# Side-chain swaps in an antibody Fv against a putative 4-hydroxybenzoyl CoA thioesterase

The target is a putative 4-hydroxybenzoyl CoA thioesterase from Pseudomonadota.

Target sequence: MIYRRKVPIEFNHCDPAGIVFYPRYFEMTNSMVENFFREVMDYPFARMMSEGVGTPTVKIEMEFRAPSRLGEVLDWALIVRRIGRTSARLRVSAHGGTELRLNGDLTLVFASLTGKALPWPDSIWSRLETIRQREPNEPA

Starting Fv, numbered sequentially along each chain: VH: QVQLVQSGAEVKKPGASVKVSCKASGYTFTDYIMHWVRQAPGQRLEWMGDILKSNIVIGYNQKFKGRVTITRDTSASTAYMELSSLRSEDTAVYYCARFERGSFASWGQGTLVTVSS VL: DIVMTQSPLSLPVTPGEPASISCRSRQSLLFDDDINRLAWYLQKPGQSPQLLIYKASNRFSGVPDRFSGSGSGTDFTLKISRVEAEDVGVYYCFQFGSKPYTFGGGTKLEIK

Folding the sequences together gives this model.
Amino acid sequence: MIYRRKVPIEFNHCDPAGIVFYPRYFEMTNSMVENFFREVMDYPFARMMSEGVGTPTVKIEMEFRAPSRLGEVLDWALIVRRIGRTSARLRVSAHGGTELRLNGDLTLVFASLTGKALPWPDSIWSRLETIRQREPNEPA
Amino acid sequence: QVQLVQSGAEVKKPGASVKVSCKASGYTFTDYIMHWVRQAPGQRLEWMGDILKSNIVIGYNQKFKGRVTITRDTSASTAYMELSSLRSEDTAVYYCARFERGSFASWGQGTLVTVSS
Amino acid sequence: DIVMTQSPLSLPVTPGEPASISCRSRQSLLFDDDINRLAWYLQKPGQSPQLLIYKASNRFSGVPDRFSGSGSGTDFTLKISRVEAEDVGVYYCFQFGSKPYTFGGGTKLEIK
């Protein structure tokens, strides 16, 4: 399963030259994750907070391949790569048309608000596992 | 306790369609993913597909390419599997099963679909 | 598709004796998250499949202690320490490492 969103590049995303300022991609990445949990997982961040839990990002690697400009609409994609007992590994990408603009790998941890790692609720783990994609030629 | 109750046996002619229902109870229907599995007489179990949401996450075994449609009605806590362009080799028992903890712990009772002239 | 191969195909056993069923996957079911994506089912005559073992080695609730699962990666084993009459049926291994999910060919356990 690939989760997709179209994200328009607005004035607030850009530097004075009209090119996306790179920290704004991290805000868009977080939005991808939040909307994935709301729309696909039926587990929005607001509900997690009311339950005393969250999914802090503990690692992110991002590769910026080409600039994006004011007025473009980027095609964002998110996939679930791996699901552990207390963690999830996600991959994101953004394209302008056919051109890759960025890709990223994220590690989330399911945790209490005090920072303790917790096992995913069984229904959430099962859902994440069902939608997970194995990449071609991935090592054992 | 979890229960999955399927619709009754059906007899169909080649080229027809069949729609099997699976009514779930004893849990929050939207918390878990329903899968469909079939078993032809004397054959191994065969995964057909799953449904998370009708408009977002639907997976199909490519063996059934374009012939299987999996849907759900959340207000009725019911999943559906429709198989079209039926062939004699589609004679099988069709099961719904709930995926949890990396396994199918809860199964429907099965629905026999017989395809014959 | 990940091919799952079971052996033996038929397993006649005297009650009280041990039994062992092998399942081999053409691809590893273990990723870098330490989860083996394999389960074992028993289908008794005329019944729906029932879960025995999940994630290769975890006994499902209510399954007798005589059932155990072991193995990792591509090679998995289901053992029954002392076969009982109610254990008759067909045993299937199942992988959820890659879609389409696939089952083994089955092992028919019979009482001699």

All structures and outcomes here are predictions, and none rests on a binding measurement.

Step 1. Heavy-chain Ile58Leu and Arg101Lys enter the starting design together, and the modelled interface improves. Ile58, in CDR-H2, has no consistent contact with the target, whereas Leu58 lies against target Met1, Thr130 and Ile131. In CDR-H3, Lys101 keeps the backbone hydrogen bonds that arginine makes to target Asp122 and Ser126. Heavy-chain Leu52 shifts from target Arg127 to Ile131, and heavy-chain Thr30 loses its backbone bond to Arg127. The added nonpolar packing is a plausible cause of the gain, although neither swap is tested alone. Both are carried forward in the working design.

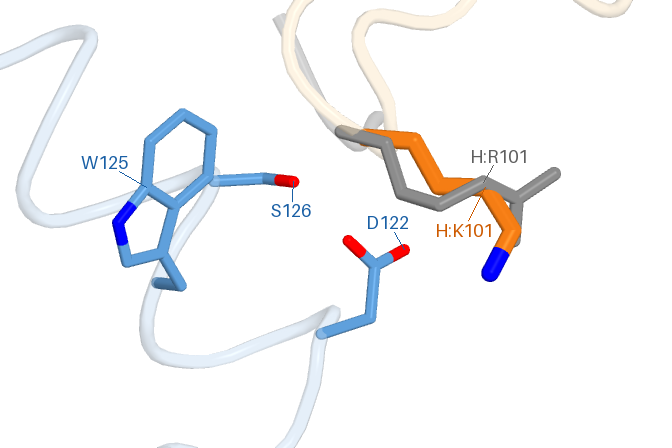
Heavy-chain Arg101Lys, with the old side chain in gray, the new one in orange, and target Asp122, Trp125 and Ser126 in blue. Each close-up shows one of several predicted models, with close polar atoms joined by dashes; a bond that most other predictions lack is treated as absent in the text.

Step 2. Light-chain Phe31Trp leaves the modelled interface about the same. Either ring at this CDR-L1 position rests against target Arg82 and Arg132, so the larger one finds no new partner. Light-chain Arg37 also stops packing against target Glu129. The working design keeps phenylalanine.

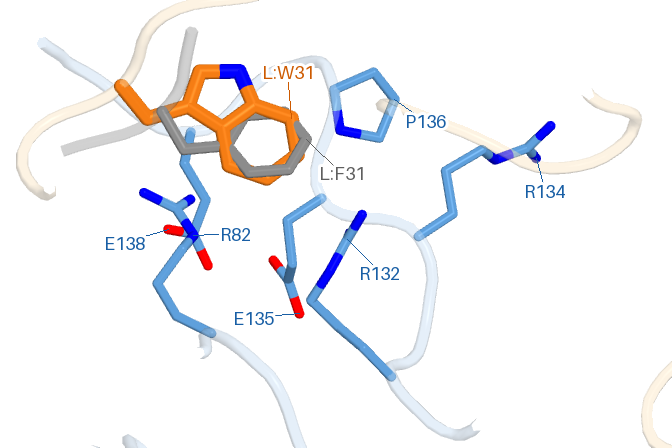
Light-chain Phe31Trp, shown with target residues including Arg82, Arg132 and Arg134.

Step 3. With light-chain Gly97Arg, in CDR-L3, the modelled interface deteriorates. The backbone hydrogen bond to target Arg132 persists and another forms to Gln133, while light-chain Phe96 moves its own backbone bond from Arg132 to Gln133. Heavy-chain Thr30 and Leu52 regain target Arg127, but heavy-chain Tyr32 loses its packing against target Asp122. These mixed changes offer no clear explanation, though an added positive charge near target Arg132 may be unfavorable. Glycine stays.

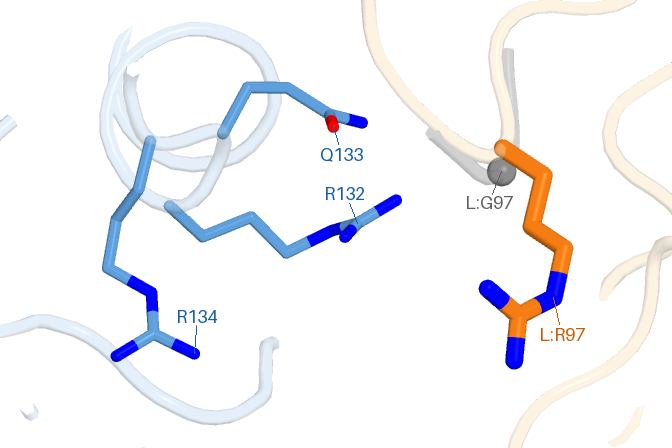
Light-chain Gly97Arg beside target Arg132, Gln133 and Arg134.

Step 4. The modelled interface improves with heavy-chain Ile33Val. This CDR-H1 residue sits against Arg127 and Thr130 on a target helix both before and after the swap, and heavy-chain Leu52 now reaches Arg127 as well. Valine keeps the branched, nonpolar character of isoleucine with one carbon fewer, which may let neighboring side chains settle more closely on the helix. Val33 joins Leu58 and Lys101 in the working design.

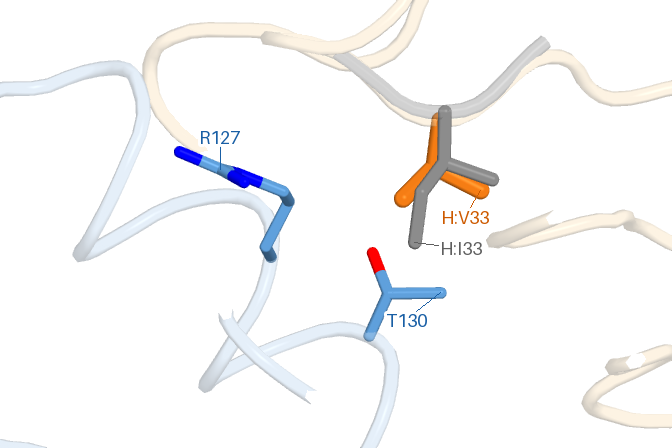
Heavy-chain Ile33Val with target Arg127 and Thr130.

Step 5. Heavy-chain Leu58Asp is paired with light-chain Gly97Gln, and the modelled interface deteriorates. Asp58 still touches target Ile131 and forms a hydrogen bond to the backbone of Met1, but gives up leucine's packing against Met1 and Thr130. Gln97 simply preserves the backbone bond to target Arg132. Placing a carboxylate on a largely nonpolar patch probably costs more in lost hydration than the new bond returns, though the glutamine may also contribute. Neither swap is kept.

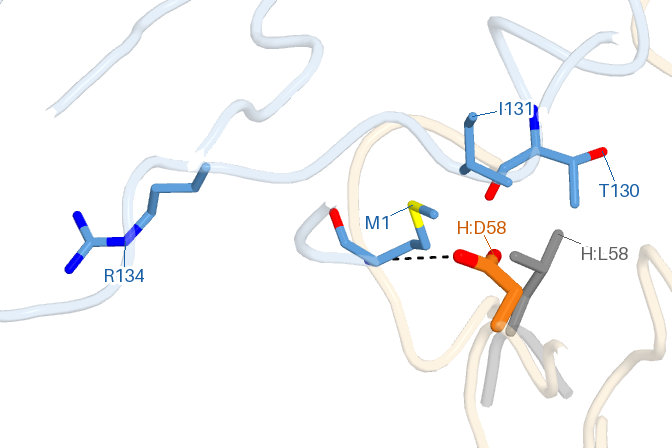
Heavy-chain Leu58Asp among target Met1, Thr130, Ile131 and Arg134.

Step 6. Light-chain Ile35Leu and Gly97Leu together make little difference to the modelled interface. In CDR-L1, Ile35 touches target Gly84 and Trp125, while Leu35 reaches only Trp125. Leu97 retains the backbone bond to target Arg132. Light-chain Asp33 loses contact with target Gly84, and light-chain Arg37 loses both its hydrogen bond to the backbone of target Ile83 and its packing against Glu129. These contacts seem dispensable here, or else their loss is offset. The working design is unchanged.

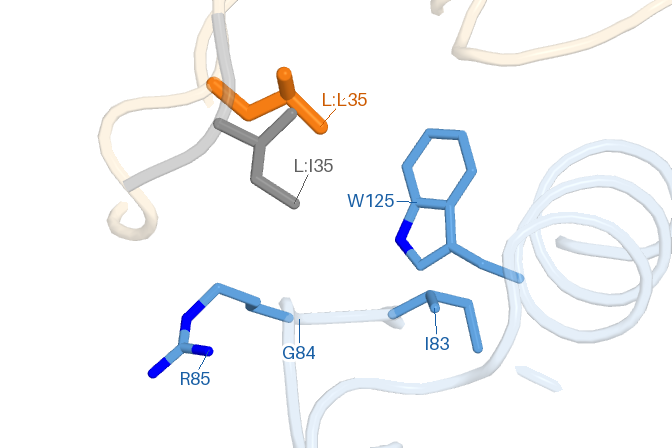
Light-chain Ile35Leu near target Ile83, Gly84, Arg85 and Trp125.

Step 7. After heavy-chain Phe99Met, in CDR-H3, the modelled interface deteriorates. Phenylalanine lies against target Ser126 and Glu129, whereas methionine only grazes Ser126 and Thr130. Packing is also lost between heavy-chain Tyr32 and target Asp122, and between light-chain Phe96 and target Trp125. A new salt bridge from heavy-chain Lys101 to Asp122 does not make up the difference. A broad, rigid ring probably covers this helical surface better than a flexible chain, and Phe99 remains.

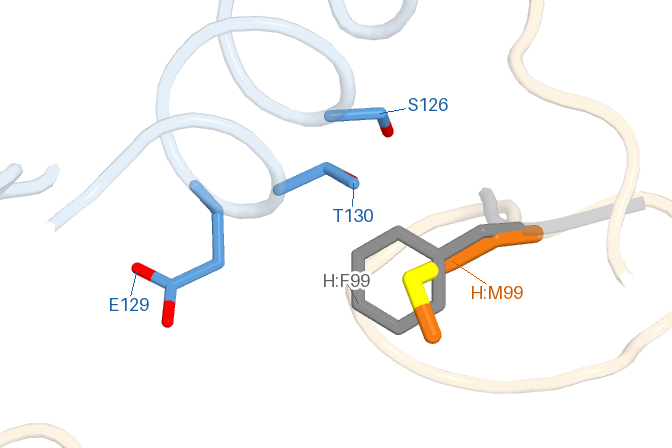
Heavy-chain Phe99Met with target Ser126, Glu129 and Thr130.

Step 8. The modelled interface holds about level when light-chain Phe31Leu and Gly97Leu are combined. Leu31 keeps the contact with target Arg82 but not with Arg132, against which light-chain Arg37 now packs, perhaps in compensation. Leu97 makes the same backbone bond to Arg132 as glycine, and light-chain Asp33 comes away from target Gly84. The pair is not adopted.

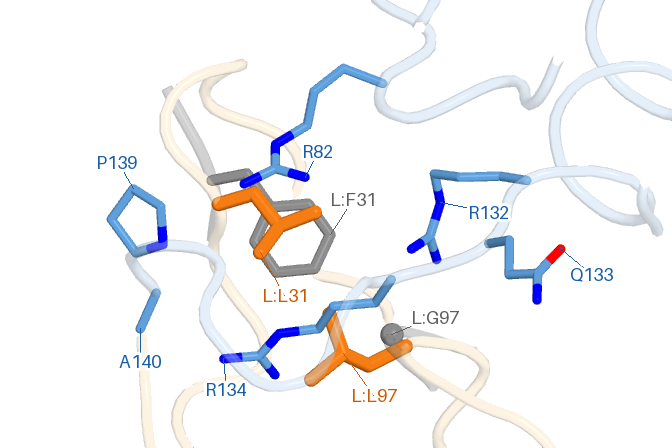
Light-chain Phe31Leu and Gly97Leu, with target residues including Arg82, Arg132, Gln133 and Arg134.

Step 9. Heavy-chain Ile56Met with light-chain Phe31Leu yields much the same modelled interface as the working design. In CDR-H2, Ile56 has no lasting target contact, while Met56 reaches target Met1 and Val40. Leu31 touches both target Arg82 and Arg132, as phenylalanine does, and light-chain Asp33 again loses target Gly84. Extra nonpolar contact thus brings no net gain in this pairing, and both swaps are set aside.

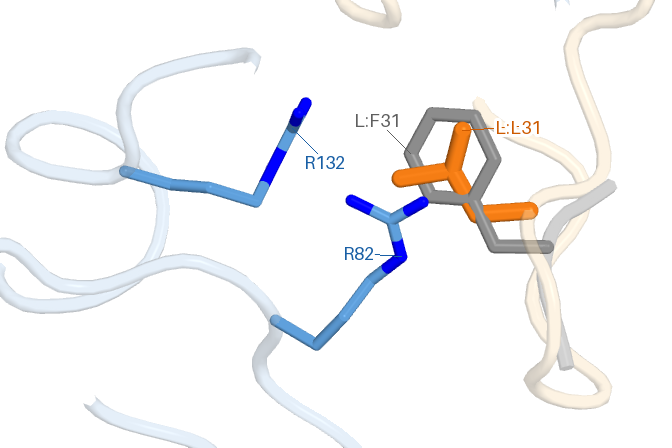
Light-chain Phe31Leu beside target Arg82 and Arg132.

Step 10. On its own, light-chain Phe31Leu leaves the modelled interface essentially unchanged. Leucine takes over the packing against target Arg82 and Arg132, suggesting that these arginines need a nonpolar neighbor of some bulk but not necessarily a ring. The result also implies that heavy-chain Ile56Met adds little in step 9. Phe31 stays.

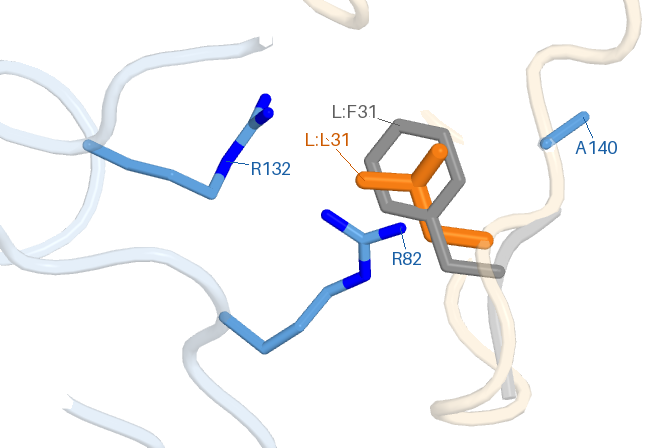
Light-chain Phe31Leu with target Arg82, Arg132 and Ala140.

Step 11. Light-chain Gly97Leu alone has no appreciable effect on the modelled interface. The hydrogen bond to target Arg132 comes from the backbone and survives, while the new side chain finds no partner. Because leucine is tolerated, the setback with arginine in step 3 more likely reflects its charge or reach than a need for glycine. The swap is not carried forward.

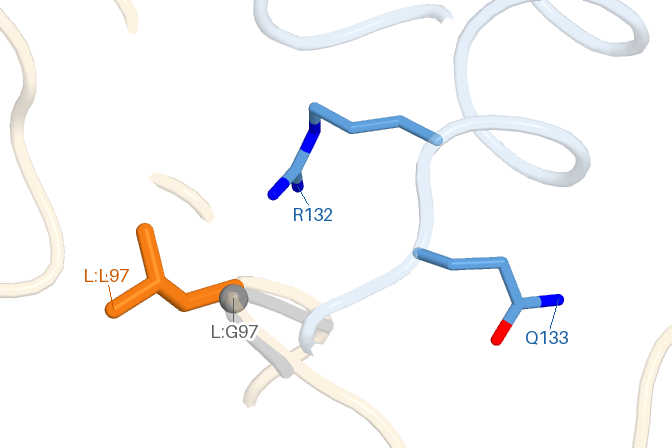
Light-chain Gly97Leu next to target Arg132 and Gln133.

Step 12. When light-chain Phe31Gly and Arg37Lys are made together, the modelled interface deteriorates. Gly31 has no side chain to lay against target Arg82 and Arg132. Lys37 keeps the packing and salt bridge with target Glu129 and remains near the like charge of Arg132, but loses the hydrogen bond to the Ile83 backbone. Among other shifts, light-chain Asp32 loses its salt bridge to target Arg89, and light-chain Asp33 approaches the similarly charged target Glu129. Emptying position 31 may unsettle CDR-L1, but its effect cannot be separated from that of the lysine. Both swaps are dropped.

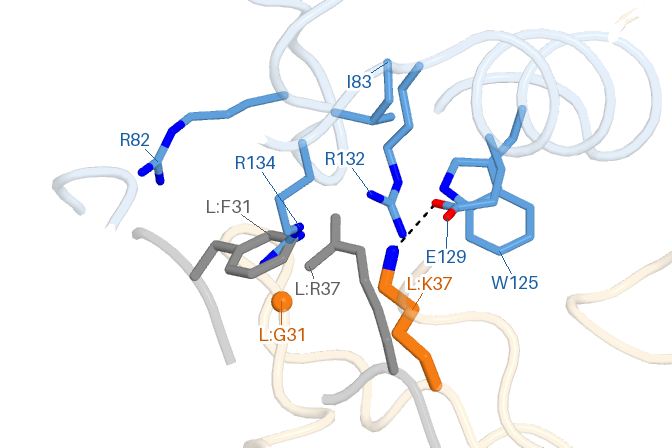
Light-chain Arg37Lys and Phe31Gly, with target residues including Arg82, Ile83, Glu129 and Arg132.

Step 13. With heavy-chain Gly59Gln, the modelled interface stays much as it is. Neither residue at this CDR-H2 position makes a stable contact with the target, even though it directly follows heavy-chain Leu58. The working design retains glycine.

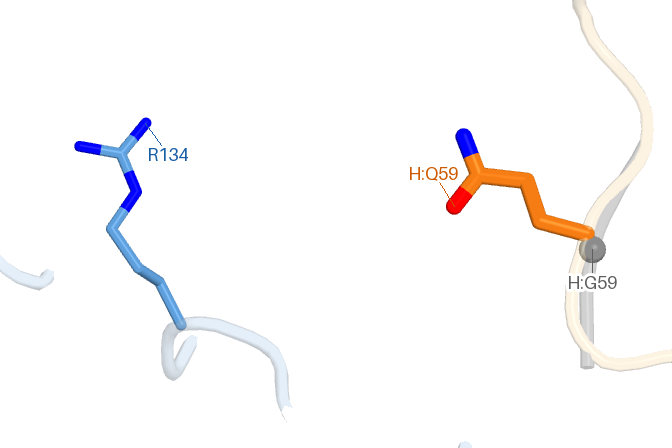
Heavy-chain Gly59Gln, shown with target Arg134.

Step 14. The modelled interface deteriorates with light-chain Phe96Met. Methionine preserves the CDR-L3 backbone bond to target Arg132 but loses the ring's packing against Trp125 and Glu129. A hydrogen bond gained between heavy-chain Asp50 and target Thr130 does not compensate. As at heavy-chain position 99, the flat aromatic surface appears to provide a fit to the helix that methionine cannot. Phe96 is kept.

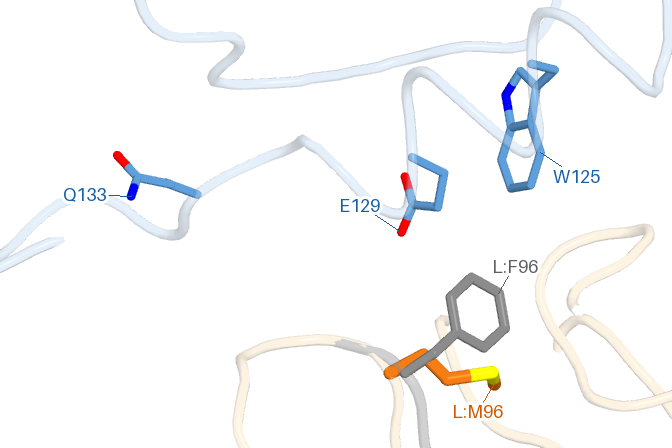
Light-chain Phe96Met among target Trp125, Glu129 and Gln133.

Step 15. Light-chain Lys55Arg, in CDR-L2, produces a modelled interface on a par with that of the working design. Lysine lies against target Trp125, while arginine makes no persistent contact. This particular contact with the tryptophan therefore seems to count for little. Lysine remains.

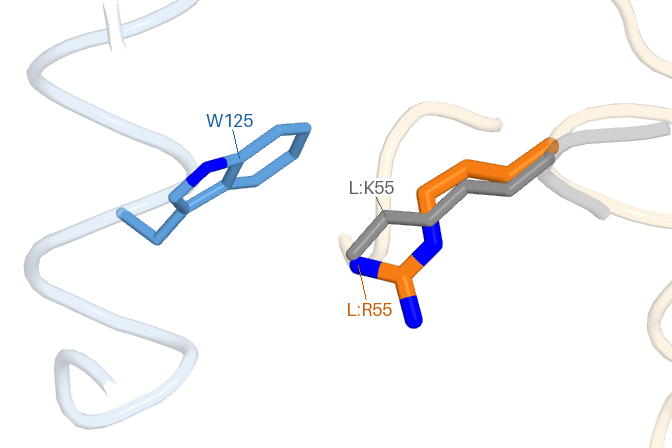
Light-chain Lys55Arg and target Trp125.

Step 16. Heavy-chain Lys53Phe is introduced in CDR-H2, and the modelled interface deteriorates. Lysine forms a salt bridge with target Asp42 and a hydrogen bond to the backbone of Glu39. Phenylalanine can do neither and merely rests against Asp42. Heavy-chain Leu52 gains contact with target Val40, while heavy-chain Asp31 loses target Ser123. This acidic spot probably favors a positively charged hydrogen-bond donor, and Lys53 is retained.

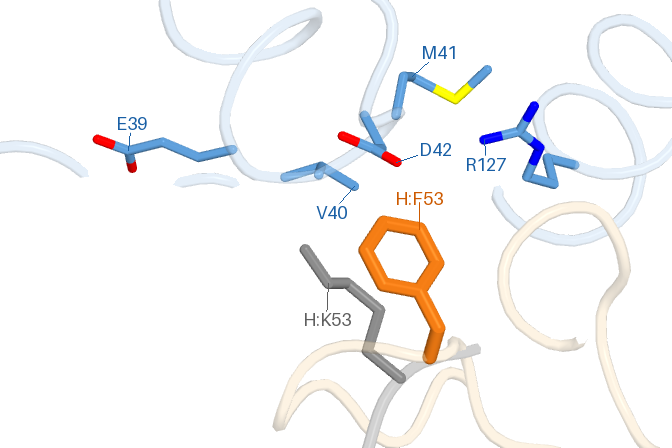
Heavy-chain Lys53Phe, with target residues including Glu39, Val40 and Asp42.

The best design overall is the working design from step 4, which carries heavy-chain Ile33Val, Ile58Leu and Arg101Lys with the original light chain. Its modelled interface is far better than that of the starting design and is predicted with confidence.

Final sequence: VH: QVQLVQSGAEVKKPGASVKVSCKASGYTFTDYVMHWVRQAPGQRLEWMGDILKSNIVLGYNQKFKGRVTITRDTSASTAYMELSSLRSEDTAVYYCARFEKGSFASWGQGTLVTVSS VL: DIVMTQSPLSLPVTPGEPASISCRSRQSLLFDDDINRLAWYLQKPGQSPQLLIYKASNRFSGVPDRFSGSGSGTDFTLKISRVEAEDVGVYYCFQFGSKPYTFGGGTKLEIK

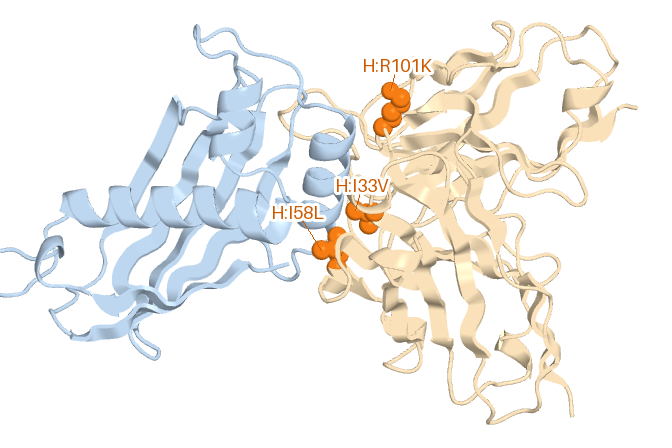
The whole final complex, with the target in pale blue, the binder in pale orange and the side chains that differ from the start as orange spheres.

The predictions favor a binder that covers the target helix from Asp122 to Arg132 with well-fitted nonpolar side chains. Heavy-chain 99 and light-chain 96 each do better with phenylalanine than with methionine, and heavy-chain 33 does better with valine than with isoleucine. Leucine appears to suit heavy-chain 58, against target Met1, Thr130 and Ile131, although the evidence comes from paired swaps and its gain is shared with heavy-chain Lys101.

Among the polar contacts, the predictions favor lysine at heavy-chain 53, facing target Glu39 and Asp42. The best design also holds salt bridges from light-chain Asp32 to target Arg89 and from light-chain Arg37 to target Glu129, neither tested in isolation. Light-chain 31 accepts phenylalanine, tryptophan or leucine, and light-chain 97, which bonds through its backbone, accepts glycine or leucine.

The predictions disfavor methionine in place of either helix-facing phenylalanine, phenylalanine at heavy-chain 53 and arginine at light-chain 97. With less certainty, since each comes with a second swap, they also disfavor aspartate at heavy-chain 58 and glycine at light-chain 31. In these designs, a new hydrogen bond or salt bridge does not repay the loss of close packing on the helix.